# Fitting a helical minibinder to a Chitiniphilus chemotaxis protein

How do you hold on to a surface where greasy and charged side chains sit side by side? Our target, a chemotaxis protein from Chitiniphilus or possibly one domain of it, posed that problem. Its largely helical site mixed leucines and methionines, which favor burial, with acids and arginines, which need water or a polar partner.

The target sequence: MDFDHAIMAHAEWRLKFTLAIGRQEQIDVAHVDADDCCTLGVWLKGDAGQLFGKLPAWADCVRLHEQFHHEASKVAATINGGHYYEAENMLLPGSSYCQASNELTGALNQLRDQAGL

The starting binder, 71 residues long: SSKEERRKIRKKIVMFLNFIIDFLLIMLKLSRKNGEGKKSRKIILKILEKIASIMNMMMKKVQEEEEEEEQ

A model of the two together, with the target as the first chain:
Amino acid sequence: MDFDHAIMAHAEWRLKFTLAIGRQEQIDVAHVDADDCCTLGVWLKGDAGQLFGKLPAWADCVRLHEQFHHEASKVAATINGGHYYEAENMLLPGSSYCQASNELTGALNQLRDQAGL
Amino acid sequence: SSKEERRKIRKKIVMFLNFIIDFLLIMLKLSRKNGEGKKSRKIILKILEKIASIMNMMMKKVQEEEEEEEQ
């Protein structure tokens, strides 16, 4: 697992949402909701759980990855409902979305350190 | 150490790109208040597309480096 790739892939959702807001386009909510289908989610619940499941950062990553996708799903639903002003506010610094994204990034870096990766 | 140096550089670039995205979100919000902000909105969207392209290239490069190390 490349943590930098995983961090960037999850950060890319903010860009995707911002573009969709500006273009007034729909987001595939099912794809956003499927945390166990994304590469990080599959690894966390599979190999990482077997290798690193006793590390505190592993449990944090599992929980925070779920939280991130929950927040992302709320943004996507807001965009798809045509509530673009609300969606913009949901993506600003200090939002629950940005907090979830930052916490996930921090937990992934901690897992990398604790696992010696 | 070369891998760690590349990782640090990528982290700084992502932080900078996120700062630019924050700024562009604010500008996009302001363009909605400005009834004649149609040109600004198109420019902001083009910049966002370029940032997305840069992030995609960085992610592809990271994947290529990982694949090379596994061989």

Every structure and binding outcome here came from computation, with no experimental measurement behind it. The binder met the target with two helices, and each mutant was built on the running best and compared with it.

## Along the first helix

We begin with R7Y, whose predicted consequence was preserved binding. The binder's arginine had formed a salt bridge with target D4, but it also sat near the like charge of target R112. Tyrosine still touched both and hydrogen-bonded to target N109. Losing an attraction along with a repulsion may have been an even trade, and R7 stayed.

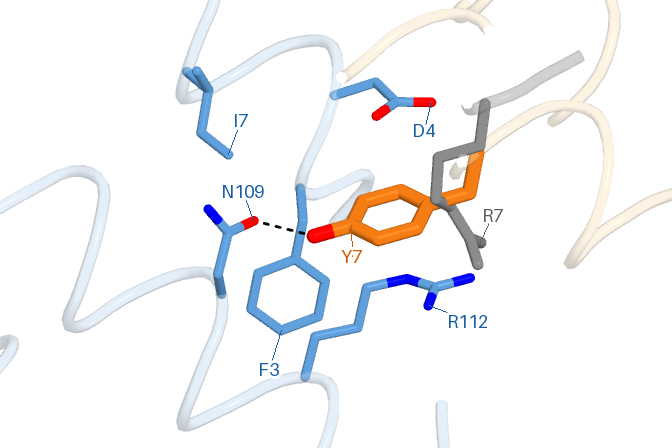
R7Y near target D4, N109 and R112, with the old side chain gray, the new one orange and target residues blue. These views use one predicted model apiece and draw its polar contacts as dashes; the discussion ignores those that don't recur across predictions.

For the L28F mutant, predicted affinity stayed about level. Leucine had rested against target G22, where the lack of a side chain leaves room for a neighbor. The phenylalanine ring met target T18 and E88 instead. One nonpolar fit apparently replaced another, and the starting design remained the running best.

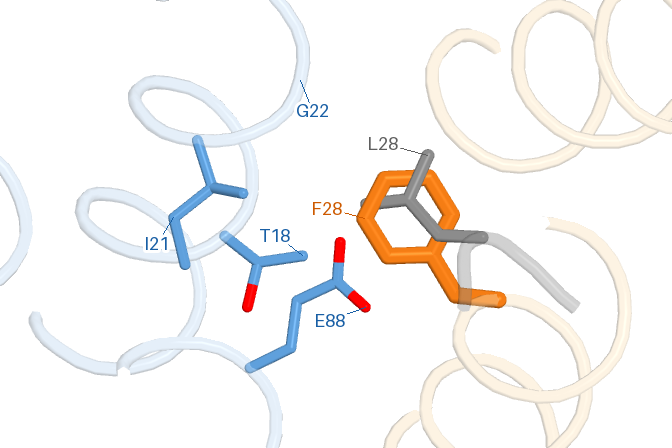
L28F beside target T18, I21, G22 and E88.

The computed binding outlook for L25I was strongly positive. Leucine had nestled among target T18, L91 and L92; isoleucine kept those partners and added E88. Elsewhere, binder I21, R41 and L45 picked up contacts with target R14, G22 and L19, respectively. Isoleucine branches closer to the backbone, and that shape may have seated both helices better. This mutant became the running best.

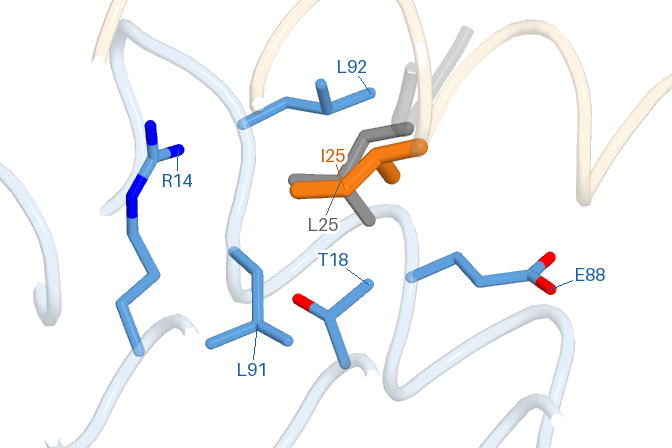
L25I among target R14, T18, E88, L91 and L92.

Carrying L28R, the binder was predicted to be far weaker than the running best. Arginine left target G22, touched target I21, hydrogen-bonded to the backbone of T18 and formed a salt bridge with E88. That sounds attractive, but binder K29 lost its packing against target Y85 and E88, and binder R32 lost Y84. Since phenylalanine had been tolerated earlier, the likely trouble was a charge intruding where nonpolar side chains fitted.

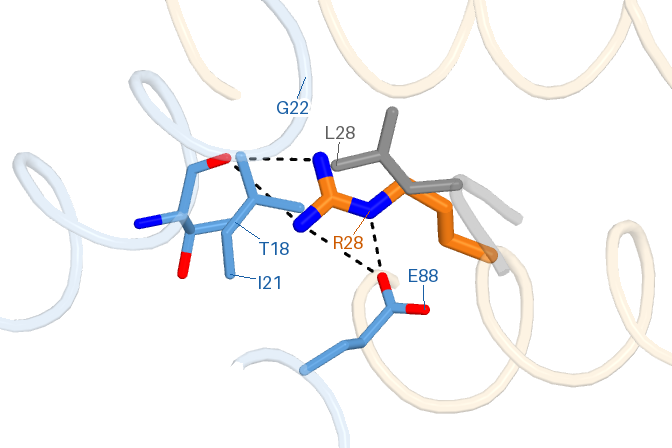
L28R with target T18, I21, G22 and E88.

As far as predicted binding went, R32E was highly detrimental. Arginine had lain against target Y84 and paired with E88. Glutamate shifted to Y85 and brought its negative charge close to E88. Binder K29 formed a salt bridge with that acid, but this apparently could not make up for turning an attraction into a repulsion.

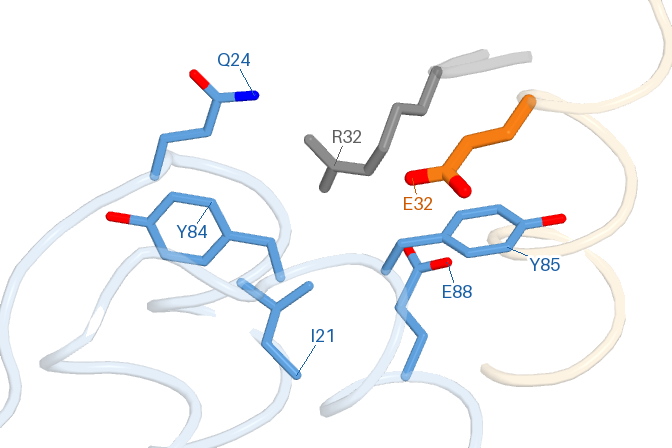
R32E near target Y84, Y85 and E88.

## Across both helices

Turning to the second helix, the M59Q mutant was expected to bind less strongly than the running best. Methionine had spanned target H5, M8 and A9. Glutamine gave up A9 and hydrogen-bonded to target E12, while binder M55 lost touch with M8. An amide is costly to strip of water, and the new bond probably did not repay the loss of nonpolar packing.

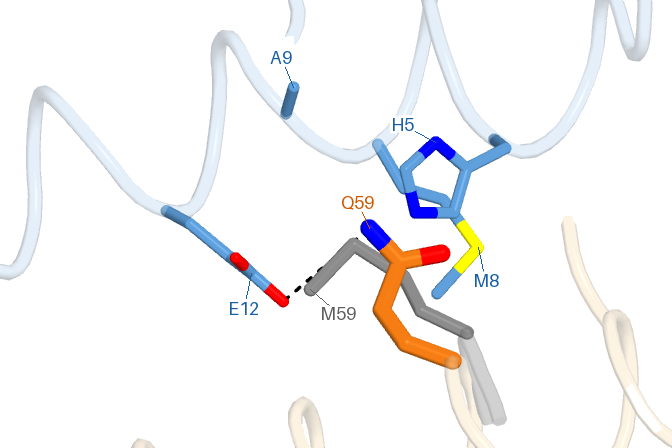
M59Q beside target H5, M8, A9 and E12.

Back on the first helix, the predicted consequence of K29L was greatly weakened binding. Lysine had leaned on target Y85 and E88 while hydrogen-bonding to N89. Leucine kept the packing and added target L92, but it had no way to make the hydrogen bond. Binder I21 also came away from target R14 and L15. Extra hydrophobic contact seemed a poor substitute for a polar tip.

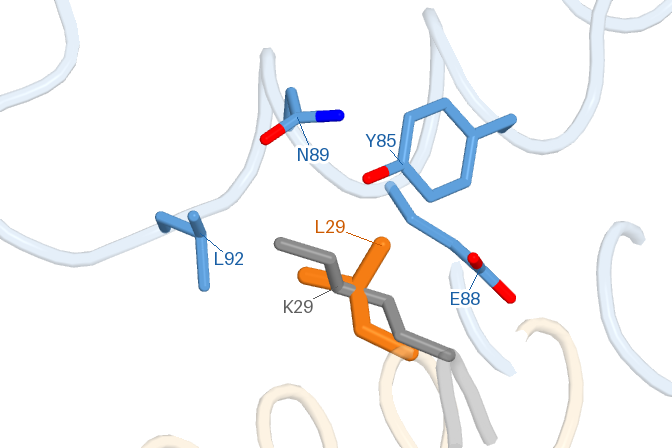
K29L among target Y85, E88, N89 and L92.

For the V62P mutant, modelled affinity fell. Valine, late in the second helix, had touched target D2, H5 and M8, whereas proline made no lasting contact with the target. Proline lacks the backbone hydrogen that a helix needs for its bonding, so a local distortion was a plausible cause.

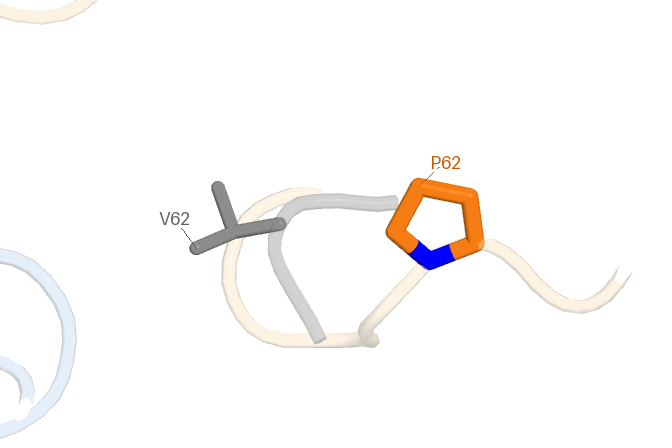
V62P, with the old binder laid onto the new pose and no target residue close enough to be drawn.

The predicted outlook for M59W was strongly negative. Tryptophan kept methionine's contacts with target H5 and M8 but lost A9. Well away from the change, binder R10 lost its salt bridge with target D4, and binder L28 left target G22. The bulky ring may have shifted the whole binder.

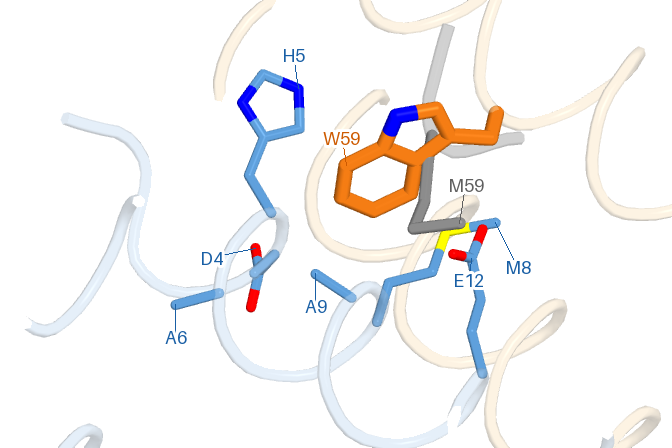
M59W near target H5, M8, A9 and E12.

Carrying M59F, the binder was again predicted to be much weaker. Phenylalanine touched target H5, M8 and A9 just as methionine had, so its own contacts did not explain the drop. Binder M55 did lose target M8, and binder R7 lost its packing against target R112. Taken together, the substitutions at 59 suggested a need for a side chain that was both nonpolar and flexible.

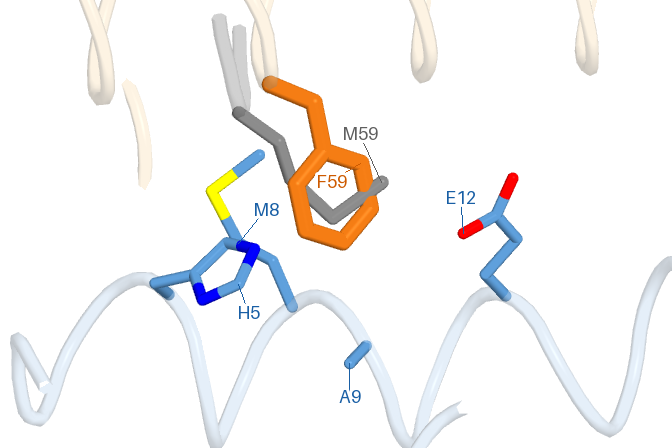
M59F beside target H5, M8, A9 and E12.

For computed binding, L48M was detrimental. Leucine, in the middle of the second helix, had fitted against target L15, T18 and L19. Methionine missed L19, and contacts were reshuffled along the first helix. Here a branched side chain seemed to fill the space better than a straight one, so the running best still carried only L25I.

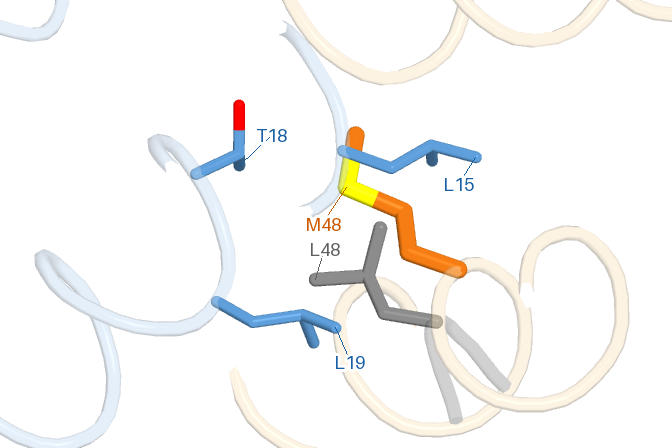
L48M against target L15, T18 and L19.

## Facing the target's first helix and amino terminus

The E66F mutant was predicted to bind more strongly than the running best. Glutamate, near the binder's far end, had sat against target D2, acid beside acid. Phenylalanine kept that contact without the charge and also reached target M1, while binder V62 gained target D4. Relief of repulsion and new nonpolar packing could both have contributed. E66F joined L25I in the running best.

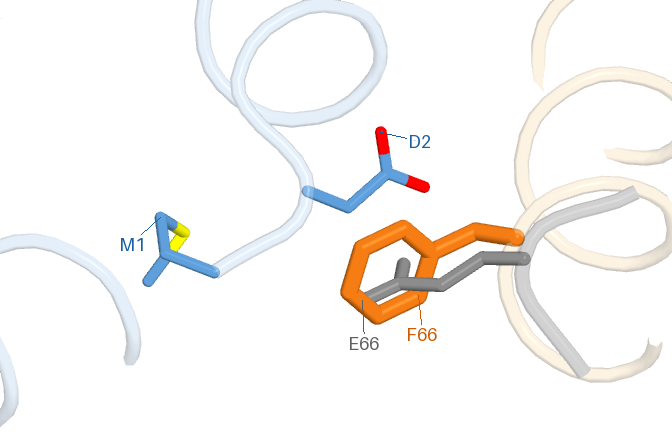
E66F beside target M1 and D2.

The expected consequence of M55L was weakened binding. In the running best, this second-helix methionine lay against target E12; leucine kept E12 and added M8. On the first helix, however, binder N18 lost a backbone hydrogen bond involving target R14, and binder I21 lost contact with that same arginine. The local gain may have cost the fit elsewhere.

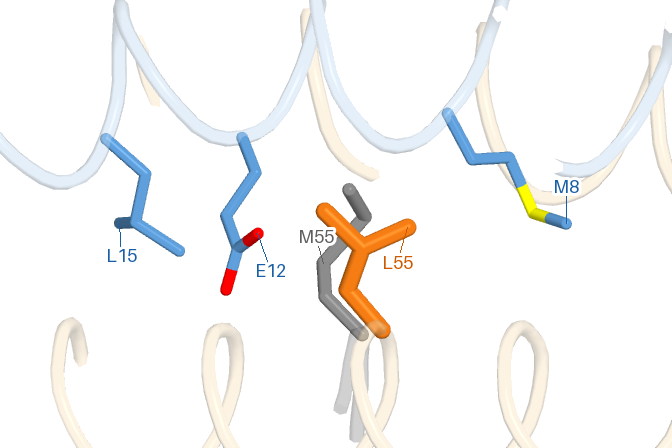
M55L near target M8, E12 and L15.

For the V14F mutant, predicted affinity dropped. This first-helix valine had no consistent partner in the running best, and phenylalanine reached target M8 and A11. Meanwhile, binder R7 lost its packing against target D4. The ring may have crowded the interface, though the contacts offered no clear explanation.

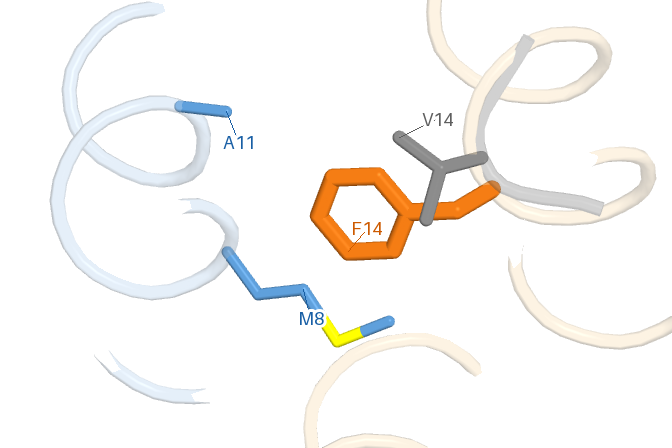
V14F facing target M8 and A11.

The computed outlook for N56R was roughly neutral. Asparagine, on the second helix, had made no regular contact with the target. Arginine formed a salt bridge with target E12 but also approached the positive charge of target K16. The two effects may have cancelled, and the change was not carried forward.

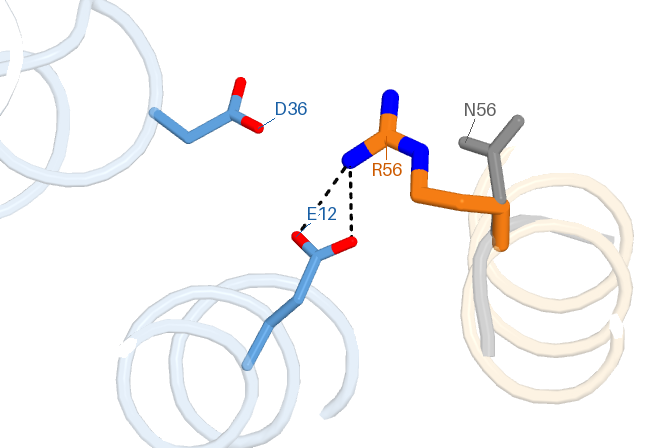
N56R with target E12 and D36.

## The middle of the binding face

Carrying K29A, the binder was expected to be weaker than the running best. Lysine had touched target E88 and hydrogen-bonded to N89, while alanine only grazed E88 and L92. Binder I25 also lost target T18. Both alanine and leucine removed the polar tip, which suggested that it mattered, although R7Y had lost the same hydrogen bond with no net penalty.

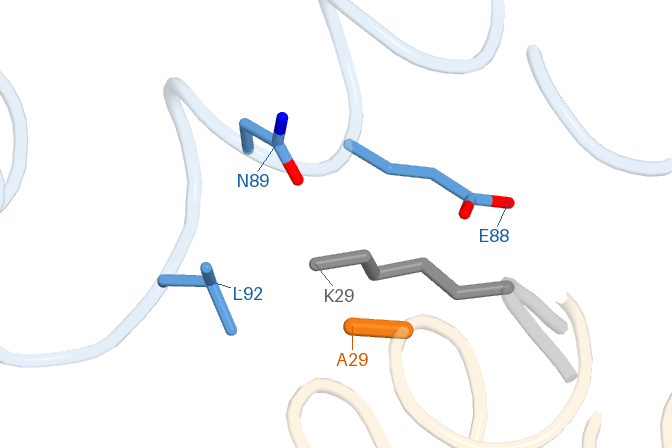
K29A near target E88, N89 and L92.

As far as modelled binding went, A52P was very detrimental. Proline touched target L15, as alanine had. But binder R7 lost its salt bridge with target D4, and binder N18 lost its backbone hydrogen bond with target R14. A proline in the middle of the second helix probably strained it and disturbed distant contacts.

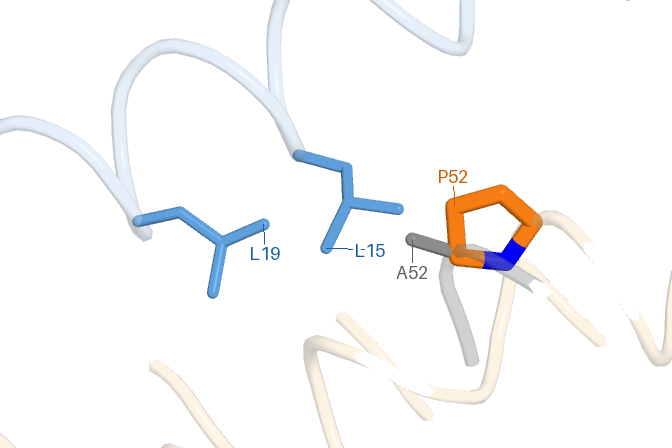
A52P beside target L15 and L19.

## What this target wants

The best design overall was L25I+E66F, with a confidently modelled interface and far stronger predicted binding than the starting design.

Its sequence: SSKEERRKIRKKIVMFLNFIIDFLIIMLKLSRKNGEGKKSRKIILKILEKIASIMNMMMKKVQEEFEEEEQ

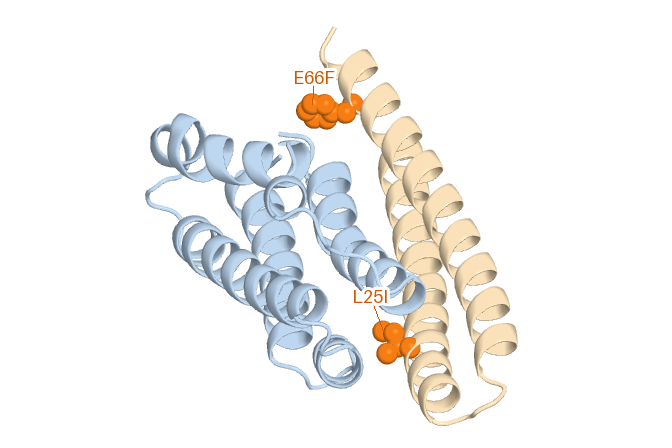
The final complex, with the target pale blue, the binder pale orange and the side chains changed by L25I+E66F as orange spheres.

The predictions favored a nonpolar center with closely matched shapes. That meant isoleucine at binder position 25 against target T18, L91 and L92, leucine at 48 against L15, T18 and L19, and leucine or phenylalanine at 28. Toward the target's amino terminus, they favored flexible methionines at 55 and 59, valine at 62, and phenylalanine over glutamate at 66, beside target M1 and D2.

Around that center, they favored keeping binder K29 for target N89 and binder R32 for target E88. Salt bridges from binder R10, D22 and E49 to target D4, R14 and R23 were also present in the final model, but those positions were never varied.

The predictions argued against proline at helical positions 52 and 62, rings at 14 and 59, an amide at 59, arginine at 28, and acids facing target acids. Several mutants gained a contact and still lost predicted affinity, so each new contact had to be weighed against what it displaced across the rest of the interface.